# Side-chain changes in a minibinder against a Thermoleophilia ester cyclase

This site on an ester cyclase from Thermoleophilia posed a mixed chemical problem. Nonpolar side chains on loops and a short helix lay beside acidic residues and exposed backbone, so a binder had to cover an oily surface while satisfying polar groups nearby.

Target sequence, possibly one domain of the enzyme: MTPDQMRAFARERVEALFNRGELDRIPEFVTDDFVNHEAWEGEDPGVEGFRIRMRRLHDAFSGLHMDVHEMIAEGDLVAYRAELSGVHSGELLGIPPTGRPFHAQQMHMLRVRDGRASEHWATRDDLGMLLQLGVVSPPGTE

Starting 80-residue minibinder: MSIADAVLYIMIYPRALSGGDAKTLMKEFKVDTADELVDKIFDELKEEVKKADPQKKAVLSILLKQFKNEKDRKKAYLNQ

Co-folded model of the target and the binder:
């Protein structure tokens, strides 16, 4: 893949899976041996774990949306800065819906093999999300 | 202090830890250094995730991943 093709792939992966919820297309975007290095504790880091996670996100958050900003590609890696947002309208891993919106900054990197993502890394502001949802509070606020 | 509170405290306030706050946590977790404190809290968080009720487990599982990714940076801040 050229750098332009890698960036187009990463953008369509976000559009199809996060923004349009077309989860039946997951095999188009990840390899059979895919590894999510950023799976939450207890999640399967492979393809089935990714499918379950994407379903959970869409079930927990109405209006789930990822805005992709700066994106670079070099070699077999594509990386992008993004903002994930939504409204917590459904259950998240046993956390009852709060009805609150969130906006979380994220950085993502994919390794691409055979036109599909074989690995995923990220830095996610998951703590910021939990604080915005009101599910956790800073210590000392009793 | 619960393990969740200790995790949140370190994740939110690593630069604001005074000698008193850090000493209090070290005493509570029975460790002598900031590096040991971070490692001890990580180990206890892993155990707490296994035994927590479903809602607490979900919160702690999300935090565990971020803490794991950030723990070396936390050690550096606590050792300043």
């Amino acid at each position: 893949m050229t750098p332009d093709q890698m960036r187009a792939f990463a953008r369509e992966r976000v559009e199809a899976l996060f923004n349009r919820g077309e989860l039946d297309r997951i095999p188009e975007f990840v390899t059979d041996d895919f590894v999510n290095h950023e799976a939450w504790e207890g999640e399967d880091p492979g393809v089935e774990g990714f499918r379950i996670r994407m379903r959970r996100l869409h079930d927990a958050f109405s209006g789930l949306h990822m805005d992709v900003h700066e994106m670079i590609a070099e070699g077999d890696l594509v990386a992008y800065r993004a903002e994930l947002s939504g409204v917590h309208s459904g259950e998240l891993l046993g956390i009852p819906p709060t009805g609150r919106p969130f906006h979380a900054q994220q950085m993502h990197m994919l390794r691409v093999r055979d036109g599909r993502a074989s690995e995923h890394w990220a830095t996610r502001d998951d703590l910021g999300m939990l604080l915005q949802l009101g599910v956790v509070s800073p210590p000392g606020t009793e | 202090m619960s393990i969740a509170d200790a995790v949140l405290y370190i994740m939110i306030y690593p630069r604001a830890l005074s000698g008193g706050d850090a000493k209090t946590l070290m005493k509570e977790f029975k460790v002598d250094t900031a590096d040991e404190l971070v490692d001890k809290i990580f180990d206890e968080l892993k155990e707490e995730v296994k035994k927590a009720d479903p809602q607490k487990k979900a919160v702690l599982s999300i935090l565990l991943k971020q803490f794991k990714n950030e723990k070396d940076r936390k050690k550096a801040y606590l050792n300043q």

All structures and effects were computed, with each outcome drawn from a comparison of predicted interfaces rather than from experiment.

The starting binder laid helix 4 across the site, while helix 1 met target L127 and the V136–P139 stretch. Each design was made from, and compared with, the best one so far, called the template. Changes always refer to the binder.

## I62V and L63M

In helix 4, I62 touched target W40, L93, D126 and L130, and L63 touched target L127 and L130. Changing both was likely a large setback for predicted binding. The design could not be placed reliably and was discarded. Shortening one nonpolar side chain while reshaping its neighbour may have spoiled the fit, but this design could not apportion the blame.

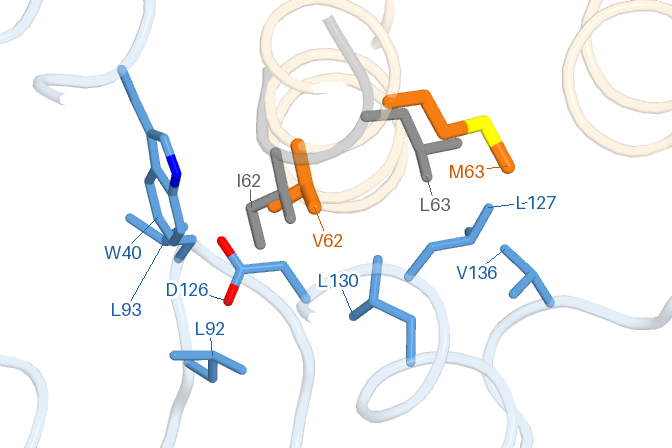
I62V and L63M near target W40, L93, D126, L127 and L130, with old side chains in gray, new ones in orange and target residues in blue. Throughout, dashed lines are the polar contacts of just the one model drawn; a bond that most other predictions lack is treated as absent in the text.

## A58G

A58, in helix 4, rested against target L93 and I95. When glycine was tried, modelled binding rose, and this design became the template. G58 only grazed those residues. Removing the methyl group may have let the helix settle more comfortably against the target loop, outweighing glycine's usual cost to helix stability.

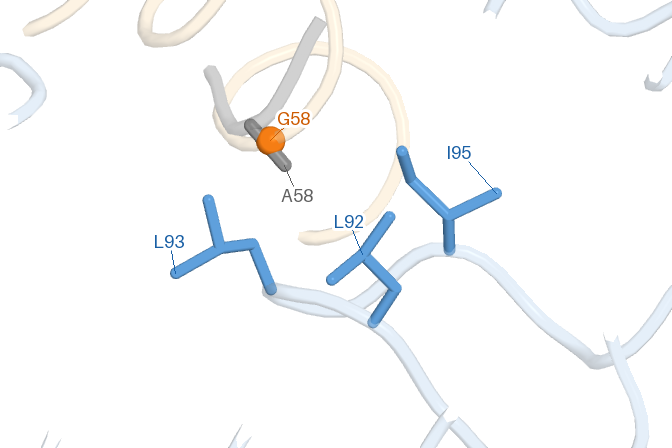
A58G beside target L92, L93 and I95.

## L63R

L63 lay against target L127 and L130. On introducing arginine, we saw much looser predicted binding, with no dependable bound arrangement, and the change was dropped. A charged group was probably hard to accommodate between leucines, which offered nothing to replace its hydrogen bonds to water.

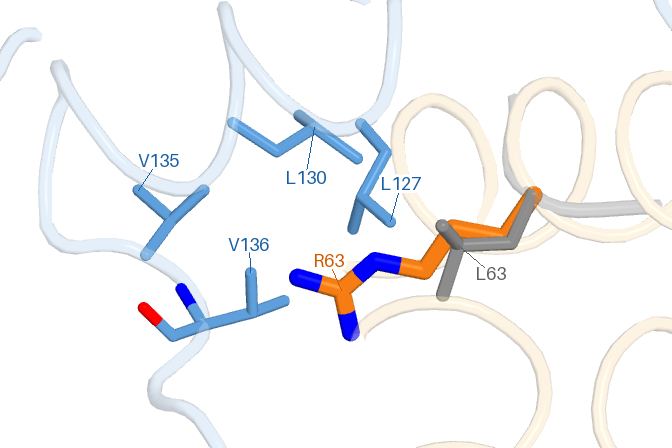
L63R, laid onto the earlier design's pose, near target L127, L130, V135 and V136.

## K65M

K65, in helix 4, hydrogen-bonded to the backbone of target H37, formed a salt bridge with E38 and lay along E38 and W40. Introducing methionine lowered predicted binding, and the template stood. M65 still touched target E38 and W40 but made neither polar interaction. Binder Q66 gained contacts with target L127 and the R124 backbone, apparently too little to make up for losing the charged tip.

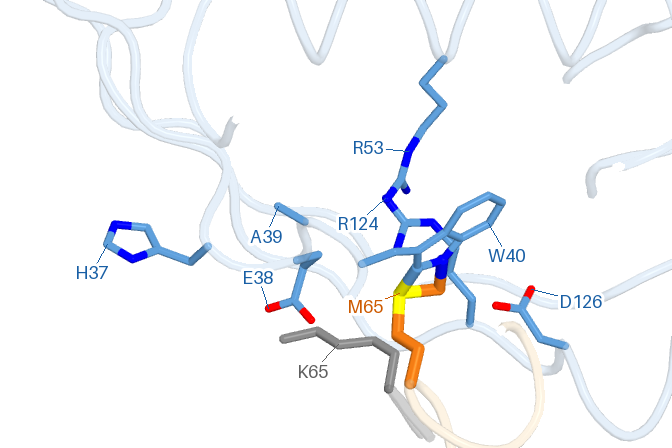
K65M near target H37, E38 and W40.

## Q55T

Q55, early in helix 4, touched target P96. With threonine there, the binder was predicted to bind about equally well, so the change was not kept. T55 retained that contact and hydrogen-bonded to the backbone of target G94, while binder I12 reached target L131. An exposed hydrogen bond may have gained little over one to water.

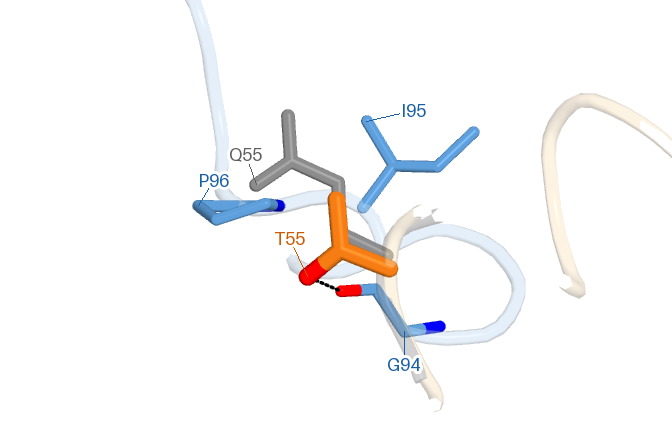
Q55T beside target G94, I95 and P96.

## I62T

I62 sat among target W40, L93, D126 and L130. Threonine rendered the binder far less potent at binding in the prediction and was rejected. No trustworthy complex emerged. Although branched like isoleucine, threonine is smaller and probably put an unsatisfied hydroxyl into a mostly nonpolar hollow.

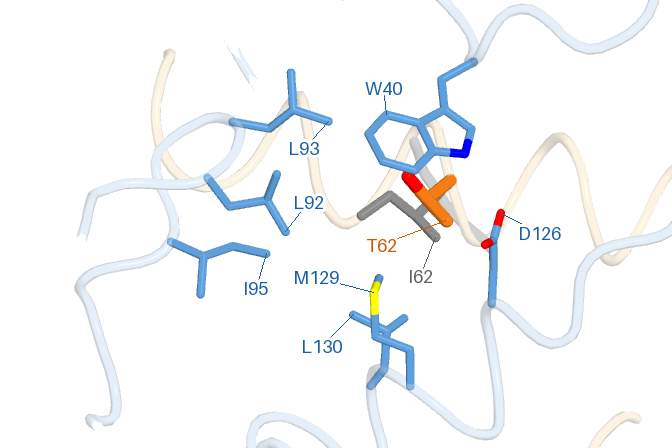
I62T, laid onto the earlier design's pose, among target W40, L93, D126 and L130.

## L17K and K65N

L17, in a loop, had no lasting contact with the target, whereas K65 engaged target H37, E38 and W40. The pair was a likely setback for modelled binding and was set aside. K17 also stayed clear, and N65 touched only target W40. Binder N69 lost its hydrogen bond to target E38, although binder K68 paired with target E41 and binder Q66 gained contacts with target R124 and L127. The short, neutral asparagine was the more plausible cause, but it was not isolated here.

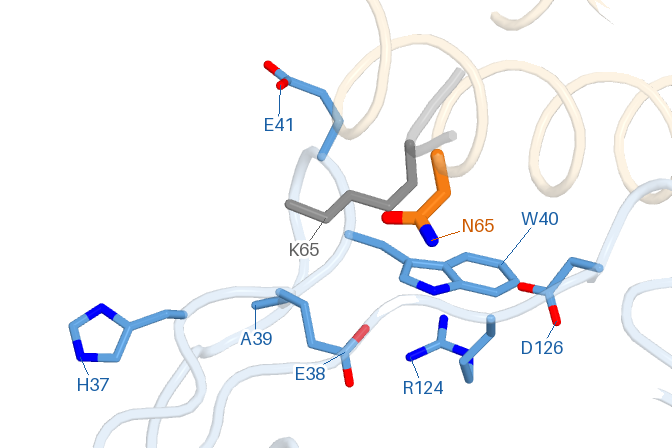
K65N near target H37, E38, W40 and E41.

## I62Y

I62 occupied the space bounded by target W40, L93, D126 and L130. Tyrosine was tried, and modelled binding dropped sharply, leaving the template in place. The binder's position became uncertain. The rigid ring was probably too large for a space that suited isoleucine.

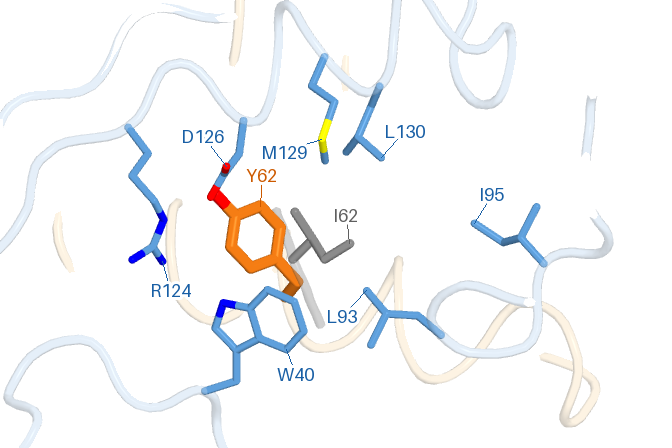
I62Y among target W40, L93, D126 and L130.

## A52S and G58S

A52, in a loop, made no consistent target contact, and G58 skimmed target L93 and I95. With serine at both positions, we saw looser predicted binding, and neither was retained. S52 remained out of contact. S58 touched both target residues and hydrogen-bonded to the L93 backbone. Binder I12 and Q55 gained target L131 and G94, respectively, but binder I62 lost target L93. Serine at 58 may have wedged the helix away, though an effect of A52S could not be excluded.

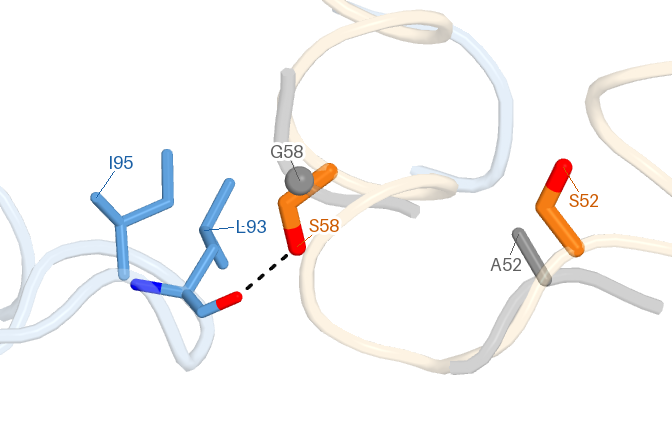
G58S and A52S, with target L93 and I95.

## I62V

I62 contacted target W40, L93, D126 and L130. Introducing valine alone lowered predicted binding, so isoleucine stayed. V62 no longer reached target L93 but kept the others, and binder I12 picked up target L131. Valine probably underfilled the hollow. The milder loss than in the earlier double change hinted that L63M had also done harm, although the templates differed.

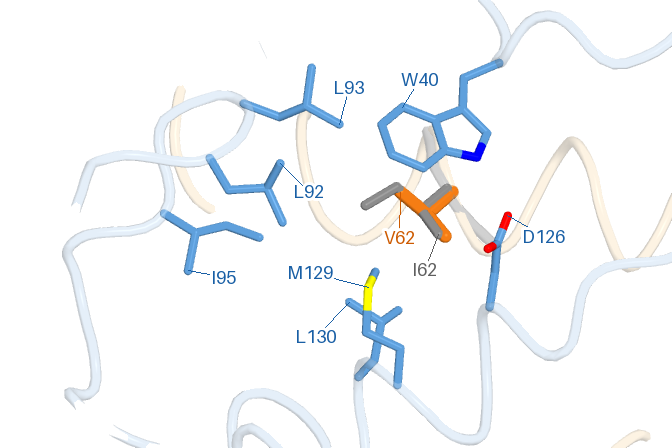
I62V among target W40, L93, D126 and L130.

## G58M

G58 lay just within reach of target L93 and I95. With methionine there, the binder was expected to bind far worse, and the design was abandoned. It had no well-defined position on the target. Together with the alanine and serine results, this suggested that there was little room for any side chain, even one chemically matched to its nonpolar neighbours.

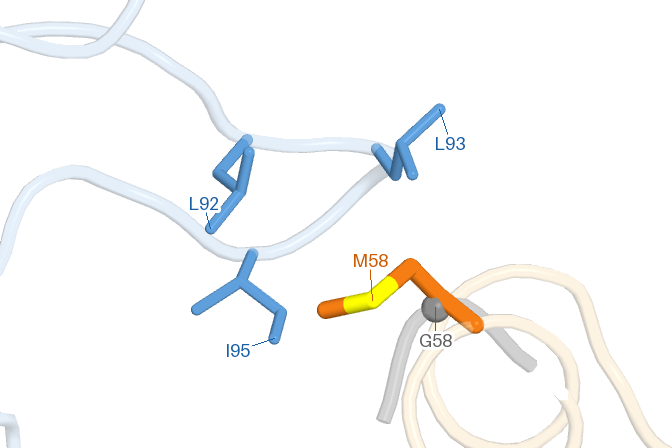
G58M beside target L92, L93 and I95.

## P54K

P54, at the start of helix 4, brushed target L93 and G94. Lysine left the binder about equally potent in predicted binding and was not adopted. K54 touched target G94 and formed a salt bridge with E91, while binder I12 met target L131. An ion pair at the solvent-exposed rim was probably worth little.

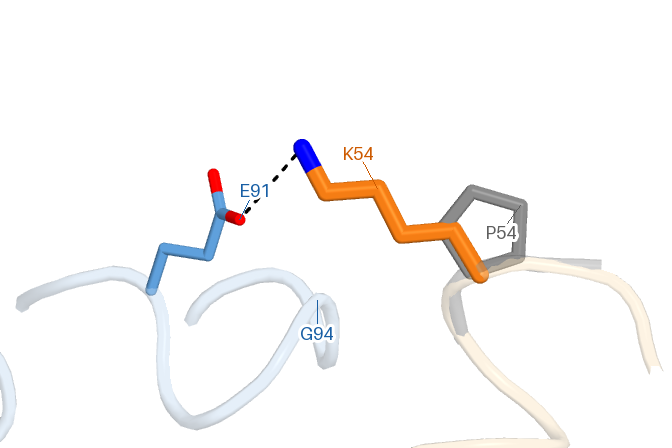
P54K near target E91 and G94.

## L8I and S61T

L8, in helix 1, touched target V136 and P139, while S61, in helix 4, made only glancing contact with target W40 and E41. Together the changes were a likely improvement in predicted binding and gave the new template. I8 kept its contacts and added target L127. T61 settled against target W40 and L93, and binder I62 reached target L92. Both changes plausibly filled small gaps, but their shares could not be separated here.

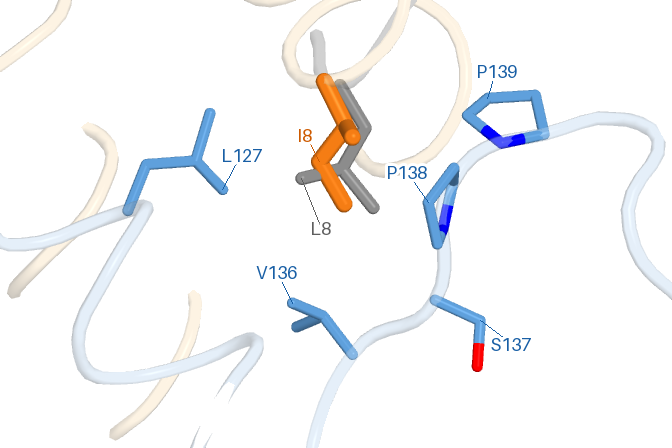
L8I near target L127, V136, P138 and P139.

## G58S and Q66W

G58 grazed target L93 and I95, and Q66, in helix 4, hydrogen-bonded to the backbone of target D126 and L127. When serine and tryptophan were tried together, modelled binding fell steeply, and both were discarded. The complex could not be modelled with confidence. Tryptophan probably could not reproduce the amide's hydrogen bonds, but G58S had already appeared in a weaker design, so either could have contributed.

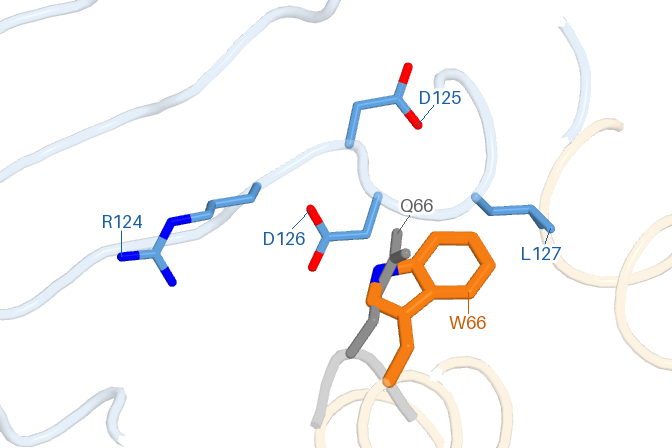
Q66W beside target R124, D125, D126 and L127.

## K65R

K65 bonded to the backbone of target H37, paired with E38 and leaned on W40. On introducing arginine, we saw tighter predicted binding, and this design became the template. R65 preserved all these interactions. Binder K68 gained a salt bridge with target E41, and binder N69 a hydrogen bond to the target A122 backbone. The broad, flat guanidinium group may have served the acid and backbone together better than lysine did, while retaining the charge that methionine and asparagine lacked.

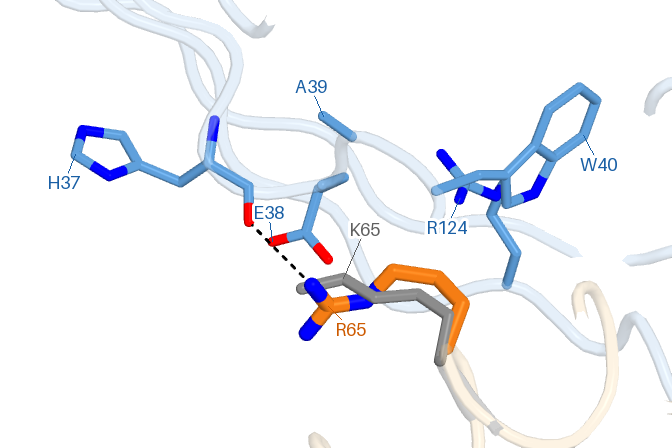
K65R near target H37, E38 and W40.

## L64I

L64, in helix 4, touched target E41. Introducing isoleucine greatly lowered predicted binding, and leucine was retained. I64 made no persistent target contact, and binder K68 lost its salt bridge with target E41, although binder Q55 gained target I95. Branching near the backbone may have disturbed the helix, but these contacts did not fully explain so large an effect.

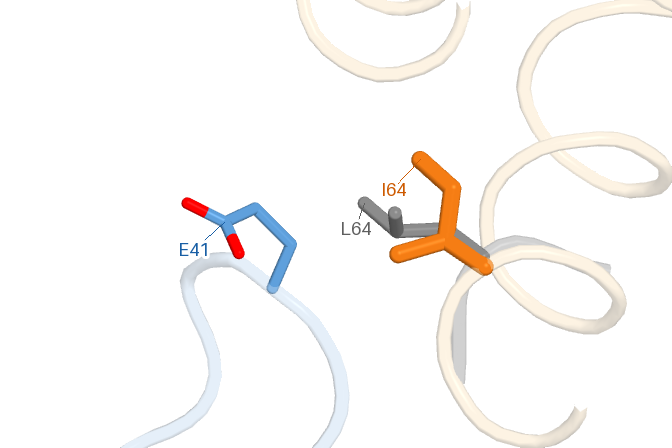
L64I beside target E41.

## T61S

T61 rested on target W40 in this template. With serine restored, the binder was predicted to bind worse, so threonine stayed. S61 merely brushed target E41. Binder R65 gained target A39, but binder I62, Q66 and K68 lost their links to target L92, R124 and E41, respectively. This single reversion suggested that threonine's methyl group helped seat the whole helix.

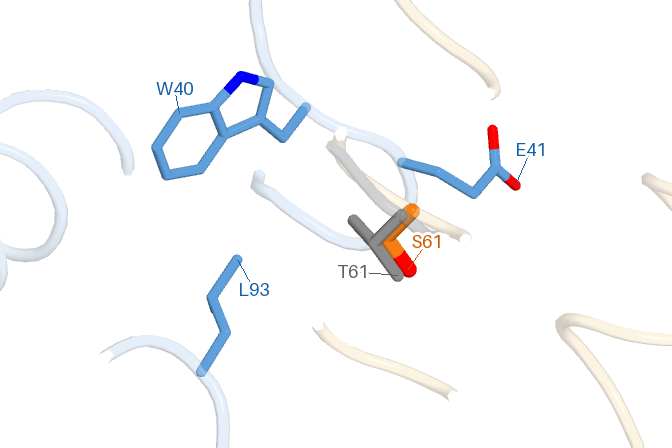
T61S near target W40, E41 and L93.

## R65N

R65 engaged the backbone of target H37 and the side chains of E38 and W40. Asparagine rendered the binder far less potent in modelled binding and was rejected. N65 retained only target W40, and binder N69 lost its bond to the target A122 backbone, though binder Q66 gained contact with target L127. Polarity alone apparently could not replace length and positive charge.

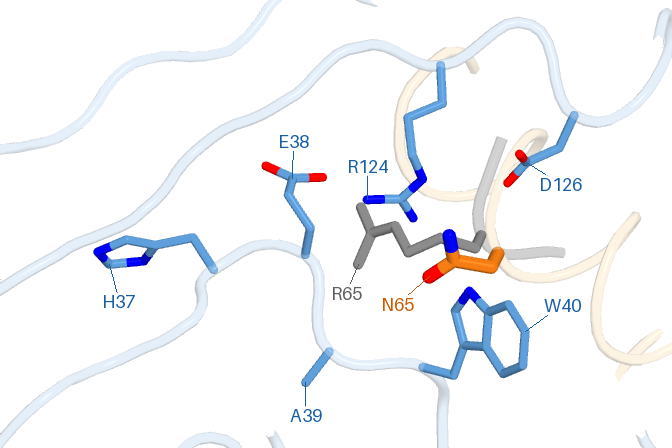
R65N near target H37, E38 and W40.

## The resulting binder

The best design carried L8I, A58G, S61T and K65R. It was predicted to bind far better than the starting binder, and its interface was modelled with confidence.

Final sequence: MSIADAVIYIMIYPRALSGGDAKTLMKEFKVDTADELVDKIFDELKEEVKKADPQKKGVLTILLRQFKNEKDRKKAYLNQ

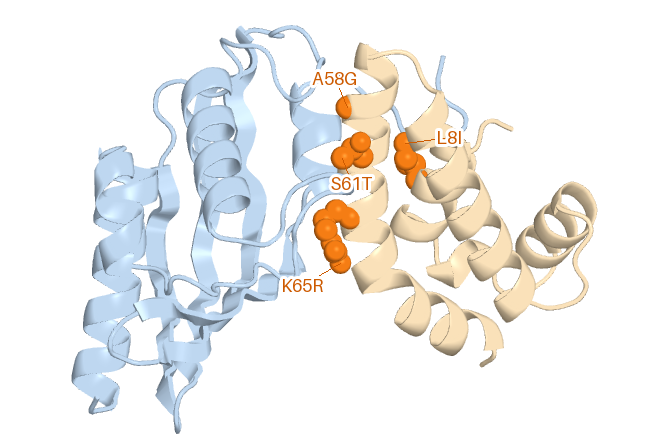
The final complex, with the target in pale blue, the binder in pale orange and side chains that differ from the start as orange spheres.

## What the predictions favored

The predictions favored a closely fitted nonpolar centre on helix 4. Position 62 called for isoleucine against target W40, L92, L93 and L130, and fared worse with smaller, polar or aromatic replacements. L63 suited target L127 and L130, where arginine did not. Glycine was preferred at 58, threonine at 61 beside target W40, and leucine over isoleucine at 64. On helix 1, binder I8, Y9, M11 and I12 covered target L127, V136, P138 and P139, although I8 was never tested alone.

On the polar side, the predictions favored a long cation at 65, preferably arginine, to engage target E38 and the H37 backbone. Binder Q66 and N69 supplied hydrogen bonds to the target backbone, and binder K68 paired with target E41, though none was changed in isolation. New polar contacts from rim positions 54 and 55 brought no clear predicted gain. The main things to avoid were bulk at 58, a mismatch in size or polarity at 62, charge at 63, isoleucine at 64 and a neutral side chain at 65.